A glutamate in an acidic loop stood out in this site on ApaG from Parvibaculum lavamentivorans: three positively charged side chains of the starting antibody Fv converged on it. All structures and binding effects described here were computed, and none was measured.

Target sequence: MYSAMTRSINILVEPTYLEDQSEPDQDYYVWAYHVTIENKGPETVRLRARYWKITDATGHVHEVRGPGVVGEQPLLRPGEKFEYTSGTPLGAPSGIMFGNYEMETAEGEKFEVDIPAFSLDSPHAKRMLH

Starting Fv: VH: QVQLVQSGAEVKKPGASVKVSCKASGYTFTNYRIHWVRQAPGQGLEWMGYIDPYKGKTKYAQNFQDRVTMTRDTSISTAYMELSRLRSDDTAVYYCARIPPEGGMRSLDYWGQGTTVTVSS VL: DIVMSQSPSSLSASVGDRVTITCKSSQSLLDSKAGLNLLAWYQQKPGKSPKLLIYWASLRASGVPDRFSGSGSGTDFTLTISSLQPEDFATYYCQQGSKVLTFGQGTKLEIK

The predicted pose of the binder on its target:
Amino acid sequence: MYSAMTRSINILVEPTYLEDQSEPDQDYYVWAYHVTIENKGPETVRLRARYWKITDATGHVHEVRGPGVVGEQPLLRPGEKFEYTSGTPLGAPSGIMFGNYEMETAEGEKFEVDIPAFSLDSPHAKRMLH
Amino acid sequence: QVQLVQSGAEVKKPGASVKVSCKASGYTFTNYRIHWVRQAPGQGLEWMGYIDPYKGKTKYAQNFQDRVTMTRDTSISTAYMELSRLRSDDTAVYYCARIPPEGGMRSLDYWGQGTTVTVSS
Amino acid sequence: DIVMSQSPSSLSASVGDRVTITCKSSQSLLDSKAGLNLLAWYQQKPGKSPKLLIYWASLRASGVPDRFSGSGSGTDFTLTISSLQPEDFATYYCQQGSKVLTFGQGTKLEIK
């Protein structure tokens, strides 16, 4: 479980390696990630956009950017939360993923909320070397 | 904007080969596997295989294993599917399609316009 | 080697109707570790490429109207159109995505 908080918006991420959707002999590795977005602050906010940066263990990078999450732009009143599950492929058995969400207040102020960096680990990865 | 633009219609005789192209734009071509799916007239969708354009690795459906070759040219962001020893029942529309950038990695979120291949004796 | 069976093969319905289409697989599509089913639904209009509607059995693809929903788990899955619109007349396919991709035979939806 990985977490980060920005402006009292808490982001929790739990990655899960998907063996049944992966093909290690084809260098294809897939993770699901479950995200919980909780508004612990006093302002009502709406999630407008997402950004992800995914870097595999060989240094190959790809980025995902788009409106909302899972086809929605959820509105979060104080104390409310939104949960969703999505996924990402890698061409290597491990990597790192992070990003941000763009939020908007009822007054139209936009700000970014950090998504915590998390590791994409699989049983096919060798121990990380430092 | 994501686009997959396929080569034009082909008419072939039995025993010949056909090579269909699929040019990608609007995204980083090497980041997503390209699948090939065909549809005979009045019939359903039949998966043929995929290519990983980054490493060139391929996986073919068993029915096509000995007749299909999938390749790519990363310098022009183009995938190719070649089907050899054509028969009249290979008459179909051939599609290329891409996996999504996130979520649903075993589904196909963007499709080319299709290439009609007619095999007539 | 996974067989996908759709039913019905065709149906007729009126604008405003609730429509259901079923899909059965010969093997479970459930990834029990993640609780995700490897099933997608597509819409194909005459002369057009397929369009992804639903992935992981129940999640709508971007831009897909709320009237489309997917449900089910394991071997039995359903696509529901809650209030049929004129533009929904099409053929619908389910697809499993374990190691290979396998499509159902399709269900043709005609509007009365």
């Amino acid at each position: 479980m990985y977490s980060a908080m920005t402006r009292s918006i808490n982001i929790l991420v739990e990655p899960t390696y998907l063996e049944d959707q992966s093909e290690p002999d084809q260098d294809y590795y897939v993770w699901a990630y479950h995200v919980t977005i909780e508004n612990k602050g006093p302002e009502t906010v709406r999630l407008r956009a997402r950004y992800w940066k995914i870097t595999d263990a060989t240094g190959h990078v790809h980025e995902v950017r788009g409106p909302g999450v899972v086809g929605e732009q959820p509105l979060l009143r104080p104390g409310e939360k939104f949960e969703y599950t999505s996924g990402t492929p890698l061409g290597a058995p491990s990597g790192i993923m992070f990003g941000n969400y763009e939020m908007e207040t009822a007054e139209g102020e936009k700000f970014e909320v950090d998504i915590p960096a998390f590791s994409l680990d699989s049983p096919h990865a060798k121990r990380m070397l430092h | 904007q994501v686009q997959l633009v396929q080569s034009g219609a082909e008419v072939k005789k039995p025993g010949a080969s056909v090579k269909v192209s699929c040019k990608a734009s609007g995204y980083t071509f090497t980041n997503y596997r390209i699948h090939w799916v065909r549809q005979a007239p009045g019939q359903g969708l039949e998966w043929m295989g995929y290519i990983d354009p980054y490493k060139g690795k391929t996986k073919y459906a068993q029915n096509f294993q000995d007749r299909v070759t999938m390749t790519r040219d990363t310098s022009i962001s183009t995938a190719y599917m070649e089907l050899s020893r054509l028969r009249s029942d290979d008459t179909a529309v051939y599609y290329c399609a891409r996996i999504p950038p996130e979520g649903g990695m075993r589904s196909l979120d963007y499709w080319g316009q299709g290439t009609t291949v007619t095999v007539s004796s | 080697d996974i067989v996908m069976s759709q039913s019905p093969s065709s149906l007729s319905a009126s604008v405003g109707d609730r429509v259901t289409i079923t899909c059965k697989s010969s093997q479970s599509l459930l990834d029990s570790k993640a609780g995700l089913n490897l099933l997608a639904w597509y819409q194909q209009k005459p002369g057009k490429s397929p369009k992804l509607l639903i992935y992981w059995a129940s999640l709508r693809a971007s831009g897909v109207p709320d009237r489309f929903s997917g449900s089910g788990s394991g071997t039995d899955f359903t696509l529901t159109i809650s209030s049929l619109q004129p533009e929904d007349f099409a053929t619908y396919y389910c697809q499993q995505g374990s190691k290979v991709l396998t499509f159902g035979q399709g269900t043709k939806l005609e509007i009365k």

Numbering runs sequentially along each chain, without an antibody numbering scheme. The glutamate was target E23, and its partners were heavy-chain R33, K59 and R106. Nearby, heavy-chain K55 and K57 paired with target D27. CDR-H3 lay against the target's strands, where heavy-chain E102 met target R50, while light-chain L38 and W56 contacted target Q21. This design was the first running best.

## Variant 1

Heavy-chain K55R+P101V with light-chain A34L was expected to hurt badly. Heavy-chain K55 had formed a salt bridge with target D27, heavy-chain P101 had rested against target V64, and light-chain A34 had grazed target T16 and L18. The variant could not be placed reliably on the target, so its contacts offered no explanation. Losing proline may have loosened CDR-H3, but no replacement could be singled out.

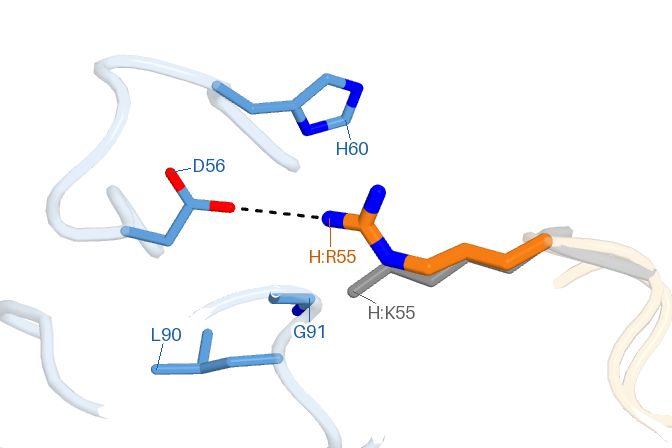
Heavy-chain K55R near target D56, H60, L90 and G91, with the old binder laid onto the new pose, the old side chain gray, the new one orange and target residues blue. The close-ups each come from a single predicted structure, whose polar contacts are dashed; only those that persist from model to model count as bonds in the text.

## Variant 2

Pairing heavy-chain M105P with light-chain D31N was expected to make little difference. The proline kept methionine's backbone hydrogen bond to target Y28 and its packing against V30 and P89, though not T88. In CDR-L1, asparagine removed a negative charge beside target D20 and hydrogen-bonded to it instead. That looked chemically favorable, but losses elsewhere may have offset it, and the start remained the running best.

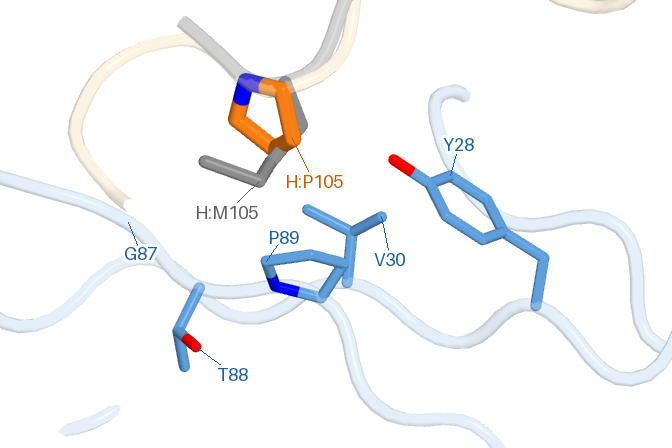
Heavy-chain M105P beside target Y28, V30, G87, T88 and P89.

## Variant 3

Light-chain S98K was expected to neither help nor hurt. Like the serine before it, this CDR-L3 lysine only brushed target D20. Placing a positive charge near an acid did not produce a salt bridge, and the replacement was dropped.

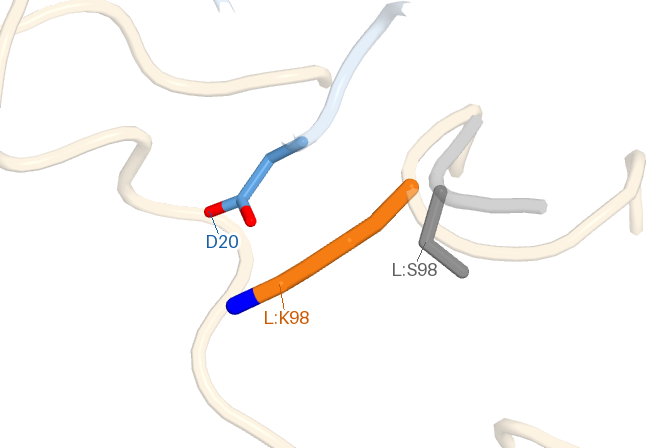
Light-chain S98K near target D20.

## Variant 4

Heavy-chain Y32H was expected to help slightly and became the running best. The CDR-H1 tyrosine had skimmed target H62, E63 and V64, whereas histidine made no lasting contact. Any benefit was probably indirect: neighboring heavy-chain R33 gained a hydrogen bond to the backbone of target Q26, and light-chain A34 settled against target L18.

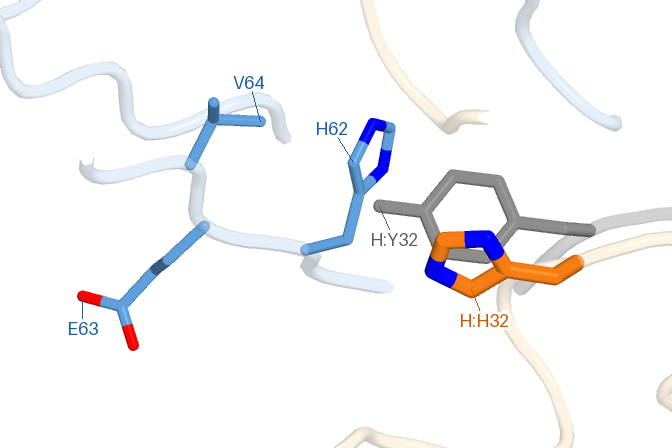
Heavy-chain Y32H with target H62, E63 and V64.

## Variant 5

No real change was expected from light-chain K99N. The CDR-L3 lysine had hydrogen-bonded to the backbone of target D20 and S22, while the shorter asparagine had no consistent partner. Those bonds appeared dispensable in this setting, but with nothing gained, lysine stayed.

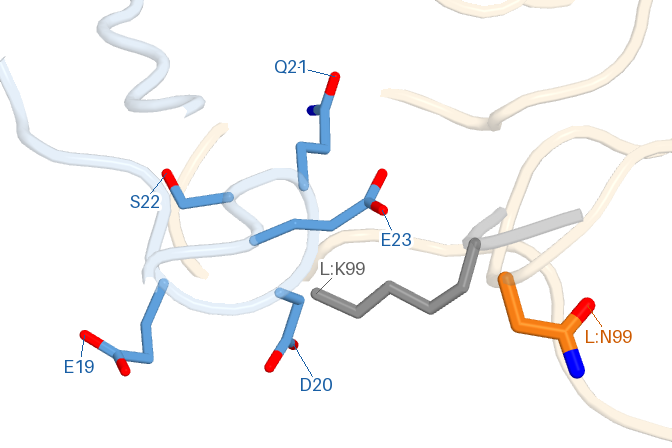
Light-chain K99N alongside target residues E19 through E23.

## Variant 6

Heavy-chain E102Y+R106N was expected to hurt and was discarded. Tyrosine exchanged glutamate's salt bridge with target R50 and hydrogen bond to Y33 for packing against target I54 and T88 and backbone bonds to S86 and G87. Asparagine gave up arginine's salt bridge with target E23 and scarcely reached Q21 and Y28. The added bulk, the loss of two CDR-H3 charge pairs at once, or both could have been responsible.

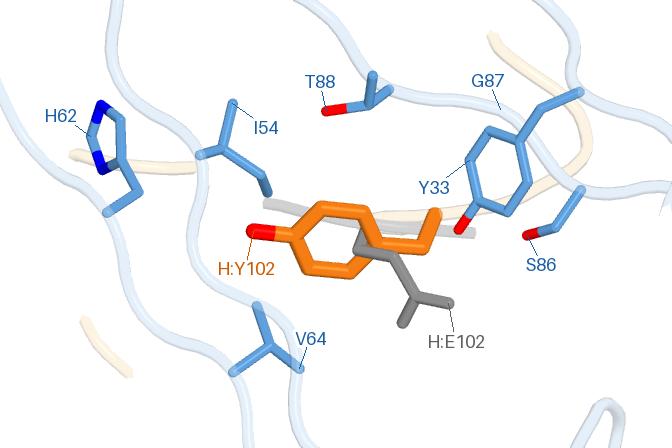
Heavy-chain E102Y among target Y33, I54, V64, S86, G87 and T88.

## Variant 7

Together, heavy-chain G103E and light-chain L38Y were expected to leave binding about the same. Glycine had made a backbone hydrogen bond with target G87. Glutamate instead formed a salt bridge with target R50, bonded to the backbone of V70 and packed against V69 and V70. The tyrosine lay against target Q21, as leucine had. Hydrogen bonds to target H60, Q26 and D25 were lost elsewhere, perhaps cancelling the gains, and the running best did not change.

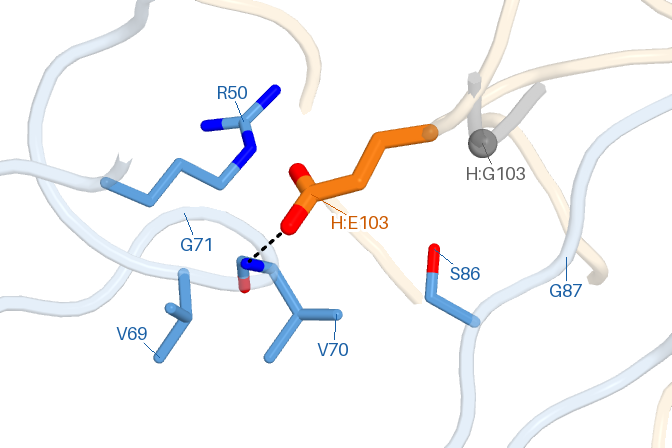
Heavy-chain G103E with target R50, V69, V70 and G87.

## Variant 8

Light-chain L59N was expected to have little effect. Leucine in CDR-L2 had packed against target V70, while the polar asparagine made only glancing contact with V70 and T85. This hydrophobic contact seemed to contribute little, though leucine was retained.

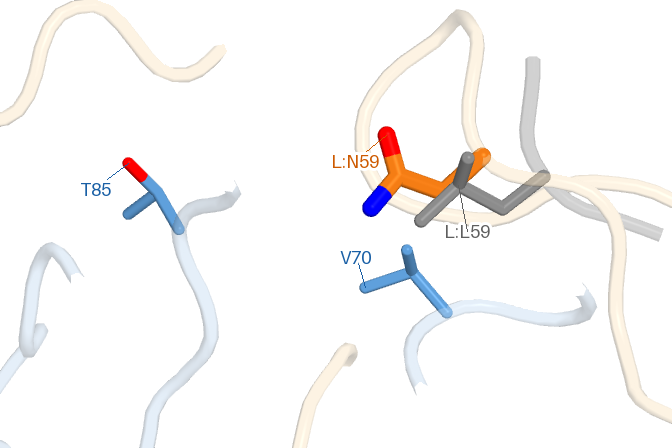
Light-chain L59N near target V70 and T85.

## Variant 9

With light-chain L38Y+K99S, neither gain nor loss was expected. Tyrosine again preserved the packing against target Q21, and serine, like asparagine earlier, gave up lysine's bonds to the backbone of target D20 and S22. Both replacements appeared tolerable, but neither was kept.

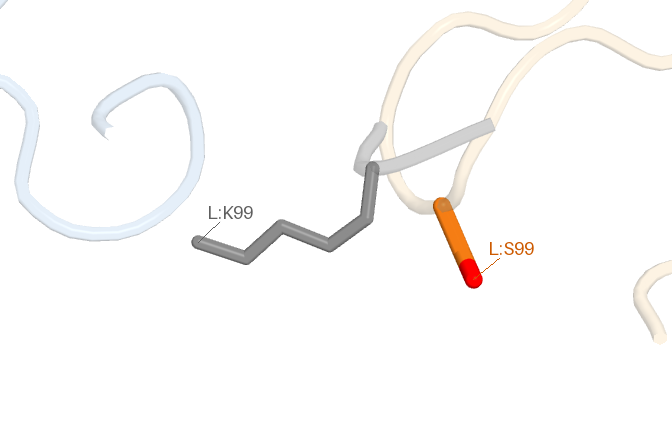
Light-chain K99S, with the old binder laid onto the new pose and no target residue close enough to draw.

## Variant 10

Heavy-chain G103E with light-chain S98Y was expected to help, and both entered the running best. The glutamate again paired with target R50 and bonded to the backbone of V70. Where serine had made no steady contact, tyrosine hydrogen-bonded to target D20 and leaned against Q21. The pair came out ahead even though heavy-chain R106 lost its salt bridge with target E23. Since the same glutamate had been part of a neutral pair in variant 7, the tyrosine's reach plausibly mattered, but it was never tested alone.

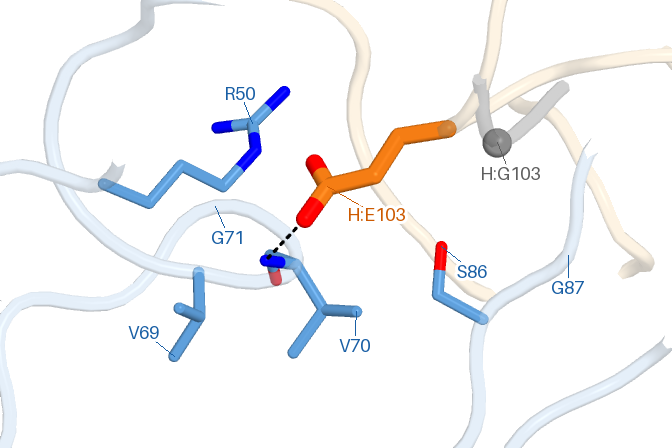
Heavy-chain G103E facing target R50, V69, V70, G71, S86 and G87.

## Variant 11

The combination of heavy-chain M105S and light-chain A34F was expected to hurt. Methionine had covered target V30, G87 and T88, which the small, polar serine no longer engaged. Phenylalanine extended alanine's contact with target L18 to A32, T85, S86 and G87. Uncovering methionine's patch may have cost more than the ring supplied, or the ring may have disturbed CDR-H3, where heavy-chain P101 and E102 lost hydrogen bonds. Neither replacement was carried forward.

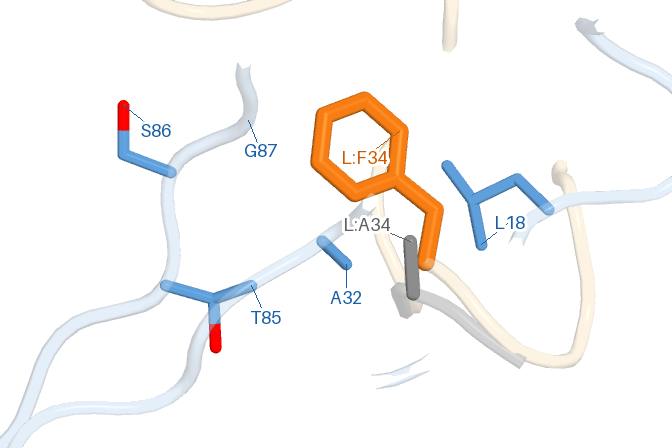
Light-chain A34F against target L18, A32, T85, S86 and G87.

## Variant 12

Heavy-chain M105I with light-chain L38F+L101I was expected to help a little, making this the running best. The heavy-chain isoleucine kept the position hydrophobic, holding target G87 and T88 and trading V30 for P89. Phenylalanine retained contact with target Q21 and also reached L18, a suitable nonpolar partner for its ring. Light-chain position 101 had no stable contact before or after. Better hydrophobic fit was a reasonable inference, although the credit belonged to the three replacements jointly.

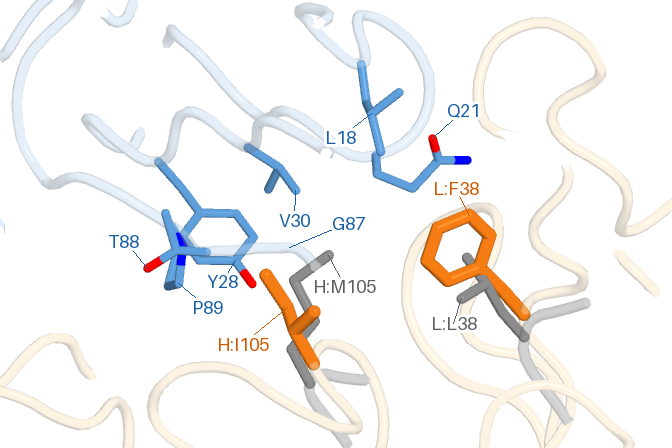
Heavy-chain M105I and light-chain L38F with target L18, Q21, V30, G87, T88 and P89.

## Variant 13

Heavy-chain K55N+E102T was expected to be roughly neutral and was not adopted. Asparagine lost lysine's salt bridge with target D27 and its bond to the backbone of G91. Threonine lost glutamate's salt bridge with target R50 and its hydrogen bonds to Y33, W52 and S86. The contacts did not explain why so much could go at so little cost. Possibly heavy-chain E103 was partner enough for target R50.

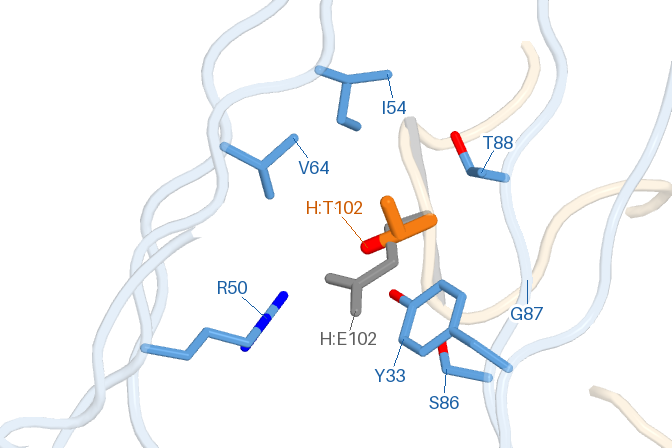
Heavy-chain E102T near target Y33, R50, I54, V64 and S86.

## Variant 14

Light-chain F38Q+Y98F+K99P was expected to hurt greatly and was set aside. Glutamine hydrogen-bonded to target Q21 but lost L18. The new phenylalanine kept tyrosine's packing against target D20 and Q21 without its hydrogen bonds. Proline touched target E23 but removed the salt bridge that lysine had by then formed with D20, and it may also have reshaped CDR-L3. All three replacements altered the hold on one short stretch of the target, so their costs may have compounded.

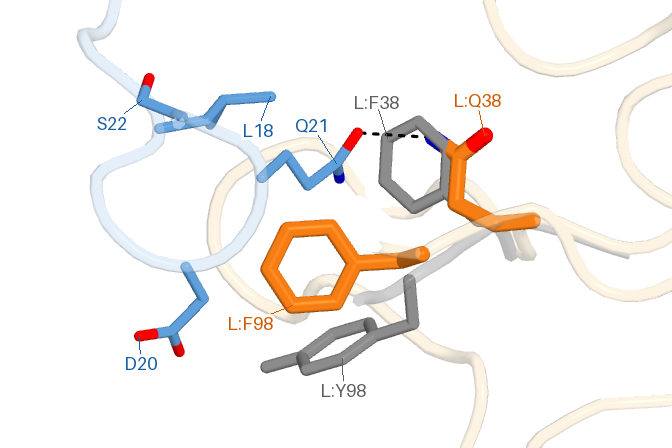
Light-chain F38Q+Y98F around target L18, D20, Q21 and S22.

## Variant 15

Heavy-chain E102W with light-chain G97S was expected to hurt, so the running best stood. Tryptophan kept a hydrogen bond to target Y33 and packed widely, including against W52, I54, T88 and M97, but lost the salt bridge with R50. Serine, like glycine, hardly met target Q21. Because threonine had been tolerated without that salt bridge, tryptophan's bulk was the likelier problem, though serine's effect on its own loop could not be excluded.

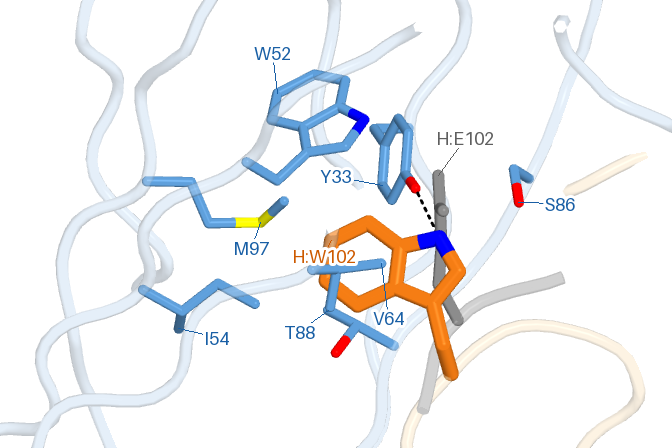
Heavy-chain E102W among target Y33, W52, I54, V64, T88 and M97.

## Variant 16

On its own, light-chain F38H was expected to hurt. Histidine stayed against target Q21 and added a hydrogen bond to it, but lost contact with L18, just as glutamine had. This suggested that nonpolar packing was worth more here than an extra polar bond, and phenylalanine stayed.

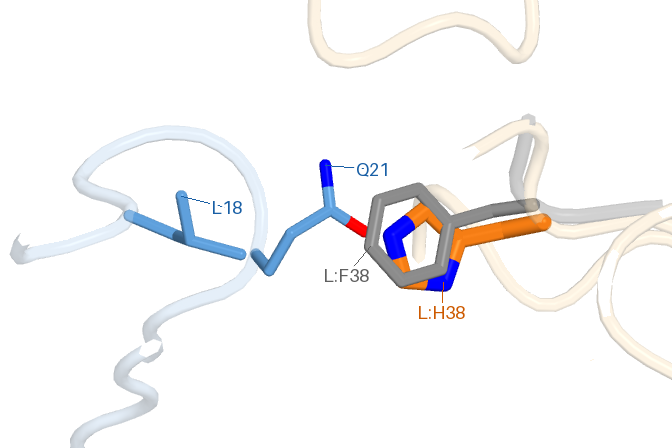
Light-chain F38H beside target L18 and Q21.

## Variant 17

Little change was expected from heavy-chain R33H. Histidine preserved the CDR-H1 packing against target Y28 but lost arginine's hydrogen bonds to the backbone of Q26 and D27. Either those bonds mattered little or a new salt bridge between light-chain K33 and target E19 compensated. Arginine was retained.

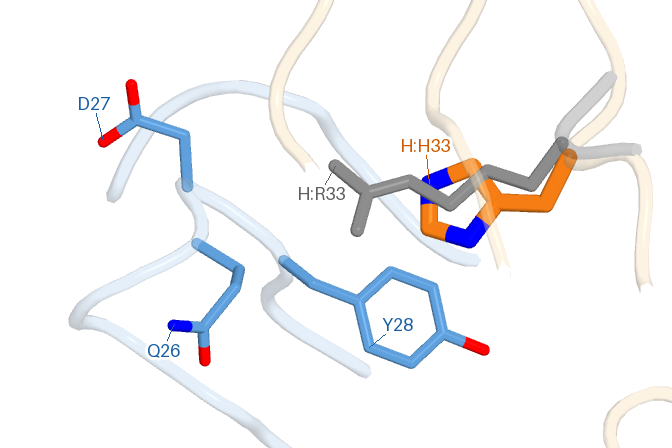
Heavy-chain R33H with target Q26, D27 and Y28.

## The resulting design

Variant 12 was the best overall. It carried heavy-chain Y32H+G103E+M105I and light-chain L38F+S98Y+L101I, which together were expected to help greatly relative to the start, and its interface was modelled with confidence.

Final Fv: VH: QVQLVQSGAEVKKPGASVKVSCKASGYTFTNHRIHWVRQAPGQGLEWMGYIDPYKGKTKYAQNFQDRVTMTRDTSISTAYMELSRLRSDDTAVYYCARIPPEEGIRSLDYWGQGTTVTVSS VL: DIVMSQSPSSLSASVGDRVTITCKSSQSLLDSKAGLNFLAWYQQKPGKSPKLLIYWASLRASGVPDRFSGSGSGTDFTLTISSLQPEDFATYYCQQGYKVITFGQGTKLEIK

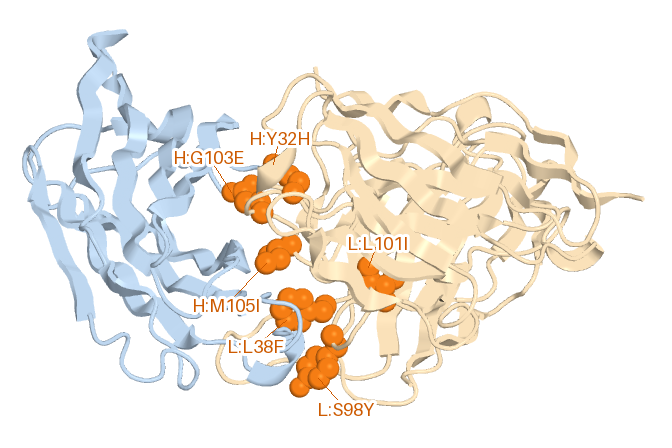
The whole final complex, with the target pale blue, the binder pale orange and side chains that differ from the start as orange spheres.

## What the target wanted

Along the target's strands, the predictions favored a CDR-H3 with both acidic and hydrophobic side chains. Heavy-chain E102 and E103 shared target R50, while heavy-chain I105 covered target G87, T88 and P89. Threonine was tolerated at heavy-chain 102, as were methionine and proline at 105.

Around target L18, D20 and Q21, they favored light-chain aromatics: nonpolar F38 for packing and Y98 for both packing and hydrogen bonding, with K99 supplying a neighboring positive charge. At the acidic loop, heavy-chain R106 paired with target E23, and heavy-chain K55 and K57 with target D27, although not every salt bridge appeared necessary.

The clearest thing to avoid was a polar side chain such as histidine in place of light-chain F38. The predictions also went against combinations that put a large aromatic at heavy-chain 102 or serine at 105, replaced heavy-chain P101 or R106, or stripped the light-chain bonds to target D20, though none of those changes was tested alone.